# Changes to an antibody Fv designed against arsenate reductase

Target, arsenate reductase: MIKMYGIKNCDTIKKAQKFLINHQVDFEFIDFRDNPIDKTKLQTFVDKLTWEKLINKRSITYRNLNDEEKDNITLELVLKNPTLIKRPVLVTNNDIMVGFSEKSYLELC

Starting Fv, numbered sequentially along each chain: VH: QVQLQESGPGLVKPSETLSLTCTVSGFPVSSYFWHWVRQAPGKGLEWLGVISRNGTTEYNTPFTSRLTISVDTSKNQFSLKLSSVTAADTAVYYCARSDKSPLDHWGQGTLVTVSS VL: EIVLTQSPDFQSVTPKEKVTITCRASQSVYKFLHWYQQKPDQSPKLLIKHISTLASGIPSRFSGSGSGTDFTLTINSLEAEDAATYYCQQNLNLPRTFGQGTKLEIK

Folding the sequences together gives this model.
């Protein structure tokens, strides 16, 4: 079962969900606010993607970090500030993907 | 073999609700994605919406406030309700199936006339 | 919303001629472009899926080609039974959209 992590009612999440429905790809949606990500799950994401791919540097949350925090992204920092995580995070049997693009999601079709 | 058959009233008064049922034979309605498409007389095809095998719906933008698509697995049917109809809703209504891609099976269509 | 524009809207054709119908998408639809045939007073029938793959039971005189935004339906050696309206349709994104249709009549 494909799992999509994010925050419901976000425009990018809506676009990703609509795309998967249209292409008849089944998924479960997990909202970070209802089901806070735990340390083990976040470590799995980081191990597969690295912080460079996972962190949304355009977010207000990131821009409000001080220079030390920006230079030393930690699990604890991200667990306290889950809006740092790019969304959606899509977990398939073989891959973890961040963000929505038609090109990347077409590989699921 | 898969067969789809639309049924419902052919005449509906303005402001009332258009209600149609598509009866599916050959496959469980729970196994595919089901669509409604309409065609006004002398006009082209207009996609209205889809219901997924888990009951999730997506509707064409002009219809989001008026359209409901639902499924009844016990009767192997899915249905359309379109509220607050006007003469502009007069059309042939088709139900159709998709599995991964195109609309590969269509019903024969039913004309619904909206007339005062 | 992805707009599909067909050309021509109408064509009067002689049997055994080659007929070409075009469909232009407002953005790339990749392989998610299909063709349907609708004979008078009938429901649409899937003709070609994914640009070029013939649907089951469709005669080999029908073919599809194209990529990106520009697509073509070709009928080699037109038969009288091919008098119909032809629609292209995309399902890259919702809403699924159809071209306005191309009506073929036989002289």

Nothing was assayed; all structures and effects on binding are model predictions.

## 1. VH R53F, E58P and D99E

Together, VH R53F, E58P and D99E greatly weakened predicted binding. In the starting design's CDR-H2, Arg53 formed a salt bridge with target Asp26, and Glu58 lay against target Lys18 and Ile21. Asp99 of CDR-H3 only grazed target Gln24. The mutant could not be placed reliably on the target. Loss of the charge pair or backbone strain from proline may have contributed, but neither was isolated. The starting design remained the incumbent.

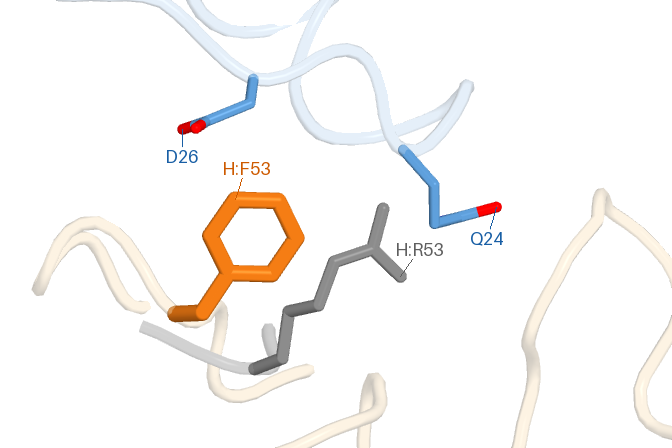
VH R53F with target Gln24 and Asp26, showing the old side chain in gray, the new in orange and the target's residues in blue. Dashes in these pictures mark polar contacts in a single prediction; only those that persist from model to model count as bonds in the text.

## 2. VH D99Q with VL N93R and L94N

According to the prediction, VH D99Q with VL N93R and L94N made the Fv far worse at holding the target. In CDR-L3, Asn93 had hydrogen-bonded to target Glu102, while Leu94 rested against target Lys18 and Asn22. No dependable complex emerged, although arginine might seem a natural partner for glutamate. Losing the leucine's nonpolar surface was one possible cause. The incumbent was kept.

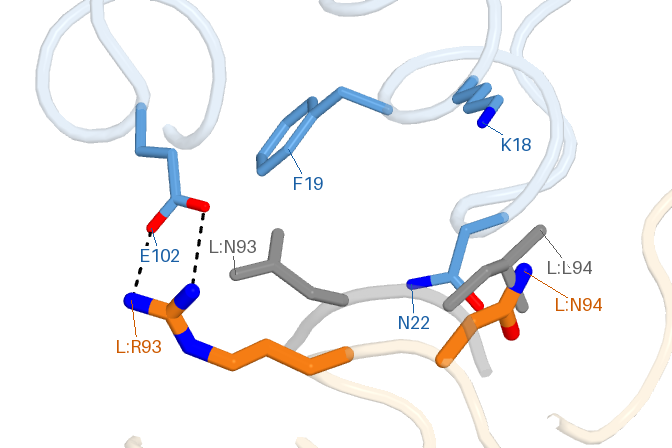
VL N93R and L94N with target Lys18, Phe19, Asn22 and Glu102.

## 3. VL L92F

For VL L92F, the computed verdict was neutral. Leu92 of CDR-L3 made backbone hydrogen bonds to target Asn22 and His23. Phenylalanine preserved these and added packing against target Phe19, Glu102 and Leu106, while VL Leu94 lost contact with target Lys18. The site apparently had room for a ring, but the change was not carried forward.

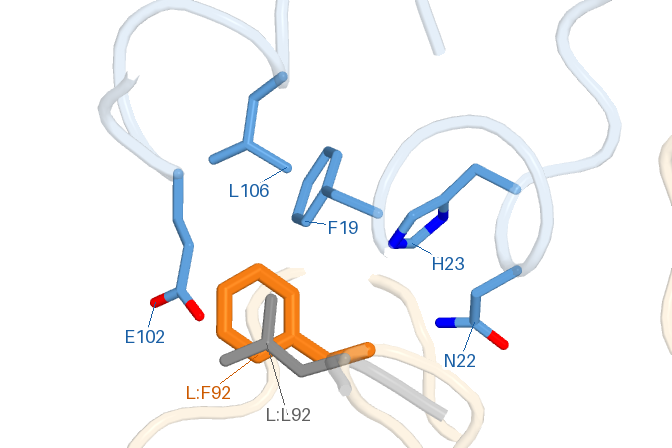
VL L92F with target Phe19, Asn22, His23, Glu102 and Leu106.

## 4. VL L92N

With VL L92N swapped in, the Fv ended up a weaker predicted binder. Asparagine could in principle make the same backbone bonds as leucine, yet the mutant's binding mode was uncertain. A larger, less polar side chain may help seat this loop against the target's helices. Leu92 stayed.

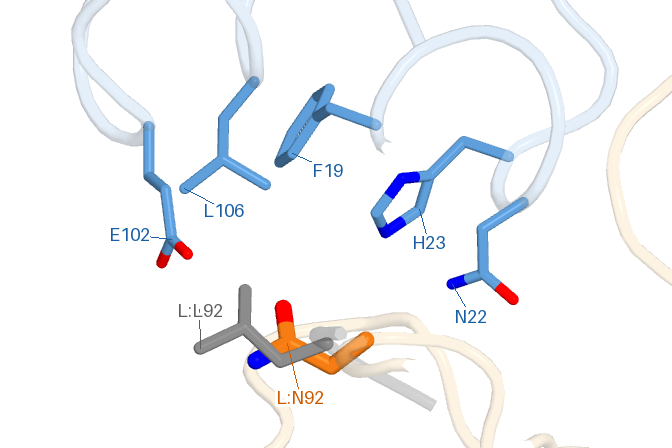
VL L92N with target Phe19, Asn22, His23, Glu102 and Leu106.

## 5. VH F33Y with VL L92Y and N93H

The effect of VH F33Y with VL L92Y and N93H was to strengthen modelled binding. Tyr33 in CDR-H1 retained phenylalanine's packing against target Ile21 and Gln24 and added a hydrogen bond to target Asp26. VL Tyr92 kept the backbone bonds, met target Phe19 and Leu106, and hydrogen-bonded to target Glu102. VL His93 bonded to that glutamate, as asparagine had, and also leaned against it.

Tyrosine plausibly suits sites where nonpolar surface adjoins a carboxylate, although no single change could be credited. This mutant became the incumbent.

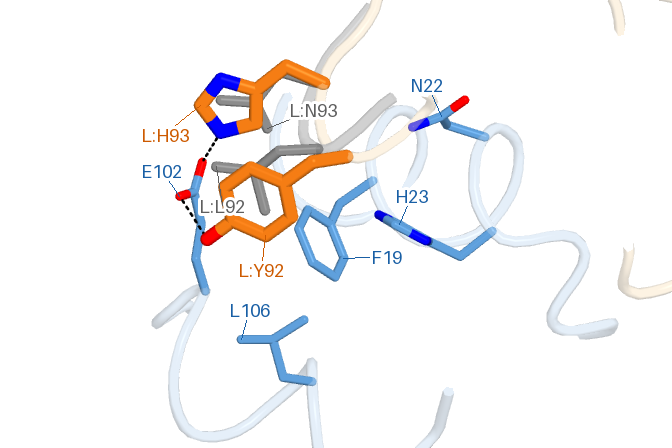
VL L92Y and N93H with target Phe19, Asn22, His23, Glu102 and Leu106.

## 6. VL N91G

In the prediction, VL N91G left the Fv worse at holding the target. Asn91 of CDR-L3 made a backbone hydrogen bond to target Asn22, whereas glycine only brushed target Asn22 and His23. VH Tyr33 also lost its bond to target Asp26, and VH Glu58 its packing against target Ile21. VH Arg53 traded packing against target Asp26 for a bond to the backbone of target Gln24. Glycine's flexibility may have let the whole interface shift, and Asn91 was retained.

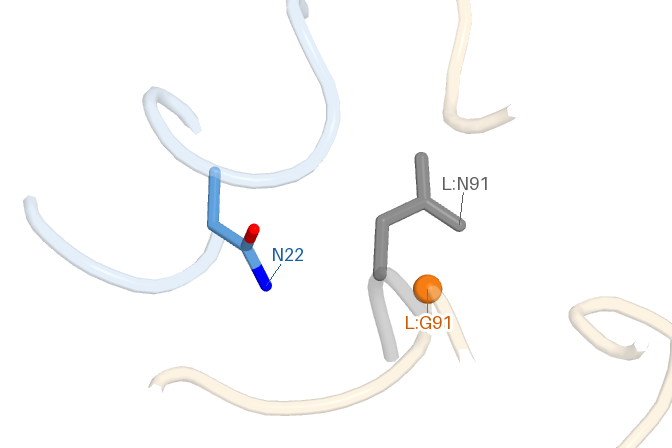
VL N91G with target Asn22.

## 7. VH T56L

The computed verdict on VH T56L was a gain. Thr56 of CDR-H2 touched target Ile21; leucine kept that contact and reached target Phe27 as well. The longer, wholly nonpolar side chain probably covered this hydrophobic patch more fully. Leu56 joined the incumbent.

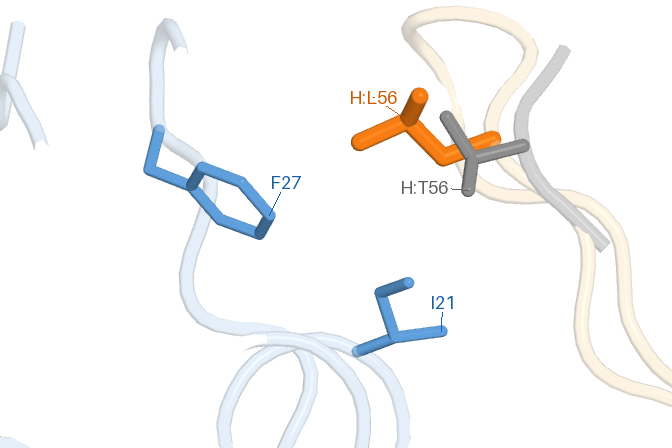
VH T56L with target Ile21 and Phe27.

## 8. VH S31D

With VH S31D in place, the Fv was predicted to bind much like the incumbent. Neither serine nor aspartate at this CDR-H1 position made lasting contact with the target, so the added charge presumably had no partner. The change was not adopted.

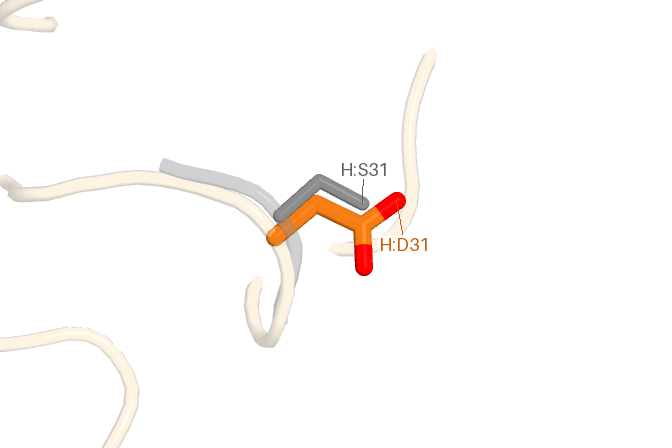
VH S31D, with no target residue near enough to be drawn.

## 9. VL F32Y, A55E and Y92F

Combining VL F32Y, A55E and Y92F left predicted binding essentially as it was. Either ring at CDR-L1 position 32 lay against target His23 and Leu106, and CDR-L2 position 55 had no consistent contact before or after. VL Phe92 kept its backbone bonds and packing against target Leu106 but lacked the hydrogen bond to target Glu102. That bond therefore seemed dispensable, unless the other changes compensated. The incumbent stood.

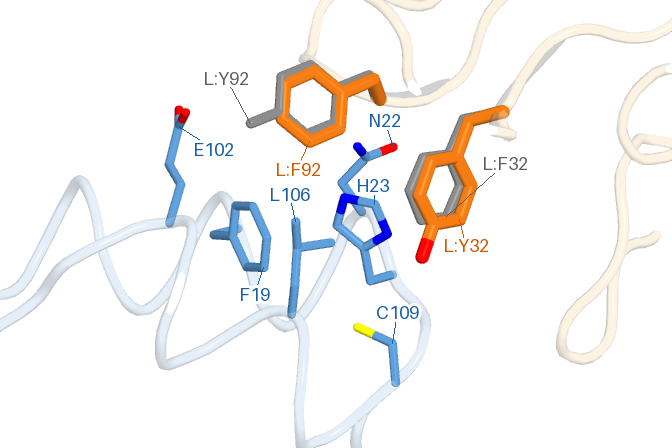
VL Y92F and F32Y with target Phe19, Asn22, His23, Glu102, Leu106 and Cys109.

## 10. VL F32S

According to the model, VL F32S loosened the Fv's hold on the target. The phenylalanine ring had spanned target His23 and Leu106, whereas serine scarcely reached the histidine and missed the leucine. The small polar side chain probably left this surface uncovered, and the mutant was set aside.

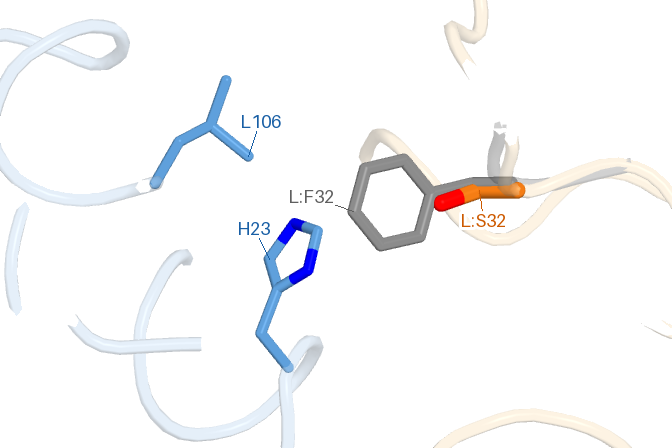
VL F32S with target His23 and Leu106.

## 11. VL F32N

For VL F32N, the predicted verdict was a loss. Although larger than serine, asparagine likewise only skimmed target His23 and gave up target Leu106. These results, with tyrosine's apparent tolerance, suggested that the position needed a broad aromatic face. VL Phe32 remained.

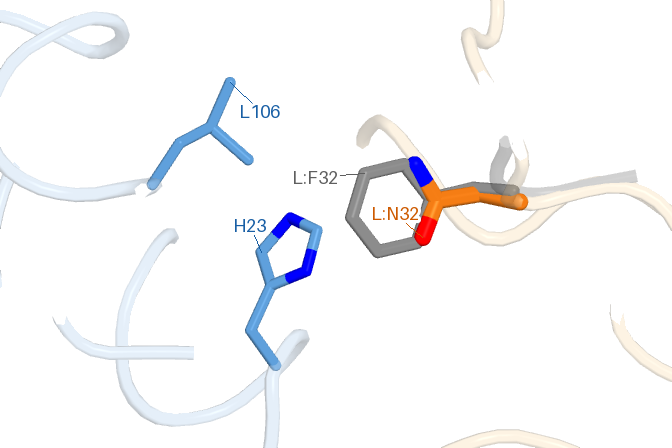
VL F32N with target His23 and Leu106.

## 12. VH Y33P and R53G with VL N91E

Swapping in VH Y33P and R53G with VL N91E produced a much weaker predicted binder. The VH changes removed the ring lying against target Ile21 and Gln24, along with the hydrogen bond and salt bridge to target Asp26. The VL change put a charge where Asn91 had bonded to target Asn22. The model found no convincing arrangement of the complex, and the causes could not be separated. None of the changes was kept.

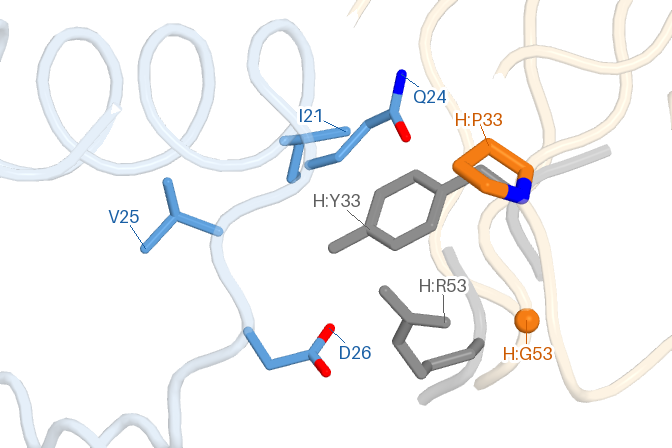
VH Y33P and R53G with target Ile21, Gln24, Val25 and Asp26.

## 13. VL R96N

What VL R96N did to predicted binding was strengthen it. Arg96 of CDR-L3 had hydrogen-bonded to both the backbone and the side chain of target Asn22, and asparagine kept only the side-chain interaction. The contacts thus did not explain the gain, though a compact neutral amide may be less costly to bury than a long charged group. The mutant became the incumbent.

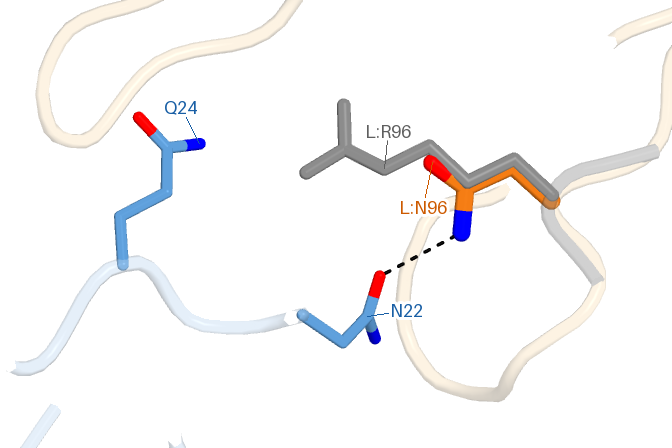
VL R96N with target Asn22 and Gln24.

## 14. VH Y33H

VH Y33H was predicted to make the Fv far worse at holding the target. Histidine still lay against target Gln24 but lost tyrosine's packing with target Ile21 and its bond to target Asp26. VH Ser101 also lost a backbone bond to target Gln24, while VL Phe32 gained contact with target Cys109. The smaller, more polar ring apparently could not bridge the hydrophobic and acidic parts of the site. VH Tyr33 was retained.

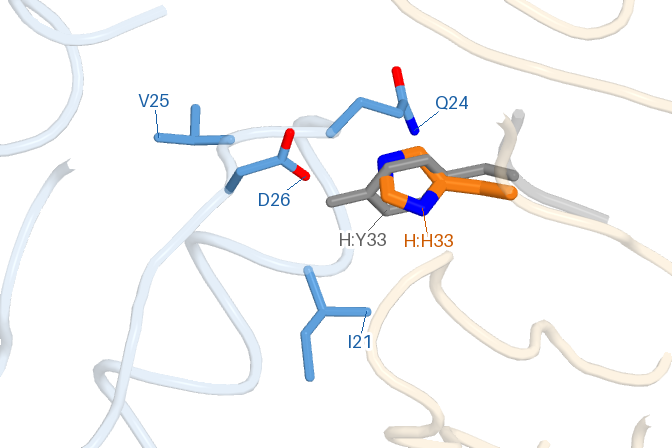
VH Y33H with target Ile21, Gln24, Val25 and Asp26.

## 15. VH L56I with VL Y92V and N96E

The computed verdict on VH L56I with VL Y92V and N96E was a large loss. In the incumbent, VH Leu56 covered target Ile21 and Phe27, VL Tyr92 reached target Glu102 and Leu106, and VL Asn96 bonded to target Asn22. The mutant's placement was too uncertain to assign contacts. The β-branched residues may have fitted poorly, or glutamate may have buried an unpaired charge. The incumbent was unchanged.

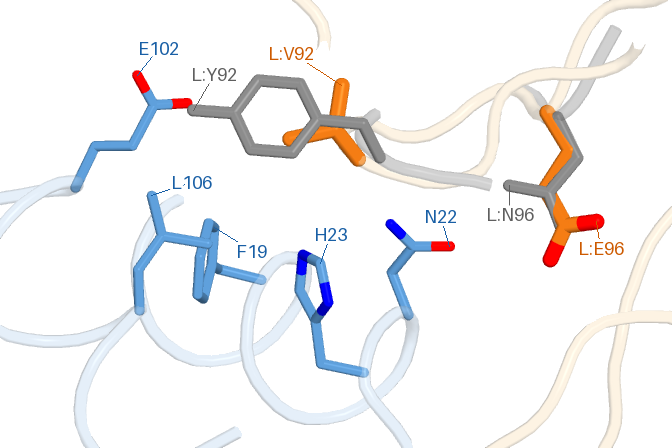
VL Y92V and N96E with target Phe19, Asn22, His23, Glu102 and Leu106.

## Final design and the target's preferences

The best design was mutant 13, carrying VH F33Y and T56L with VL L92Y, N93H and R96N. Its predicted binding was far better than that of the starting Fv, and its interface was modelled with confidence.

Final Fv: VH: QVQLQESGPGLVKPSETLSLTCTVSGFPVSSYYWHWVRQAPGKGLEWLGVISRNGLTEYNTPFTSRLTISVDTSKNQFSLKLSSVTAADTAVYYCARSDKSPLDHWGQGTLVTVSS VL: EIVLTQSPDFQSVTPKEKVTITCRASQSVYKFLHWYQQKPDQSPKLLIKHISTLASGIPSRFSGSGSGTDFTLTINSLEAEDAATYYCQQNYHLPNTFGQGTKLEIK

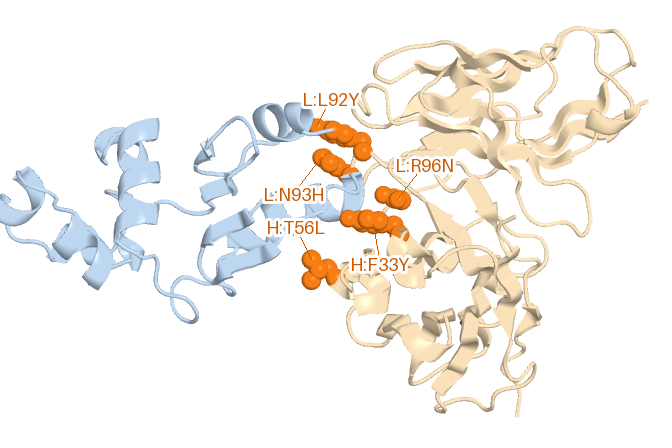
The final complex, with the target in pale blue, the Fv in pale orange and side chains that differ from the start as orange spheres.

In VH, the predictions favored tyrosine at 33, spanning target Ile21, Gln24 and Asp26, and leucine at 56, covering target Ile21 and Phe27. VH Arg53 paired with target Asp26, and VH Glu58 lay against target Lys18 and Ile21, although neither was changed alone. VH residues 98 to 101 hydrogen-bonded to target Gln24, mostly through their backbone.

In VL, they favored an aromatic ring at 32 against target His23 and Leu106, a large hydrophobic or aromatic residue at 92, and asparagines at 91 and 96 facing target Asn22. VL His93 met target Glu102, VL Leu94 met target Lys18 and Asn22, and VL Tyr30 met target Leu106, but their individual contributions were not isolated.

Acidic residues at VH 31 and VL 55 brought no evident benefit. The predictions disfavored small polar residues at VL 32 and 92, glycine at VL 91, histidine at VH 33, and combinations that stripped away several established contacts at once.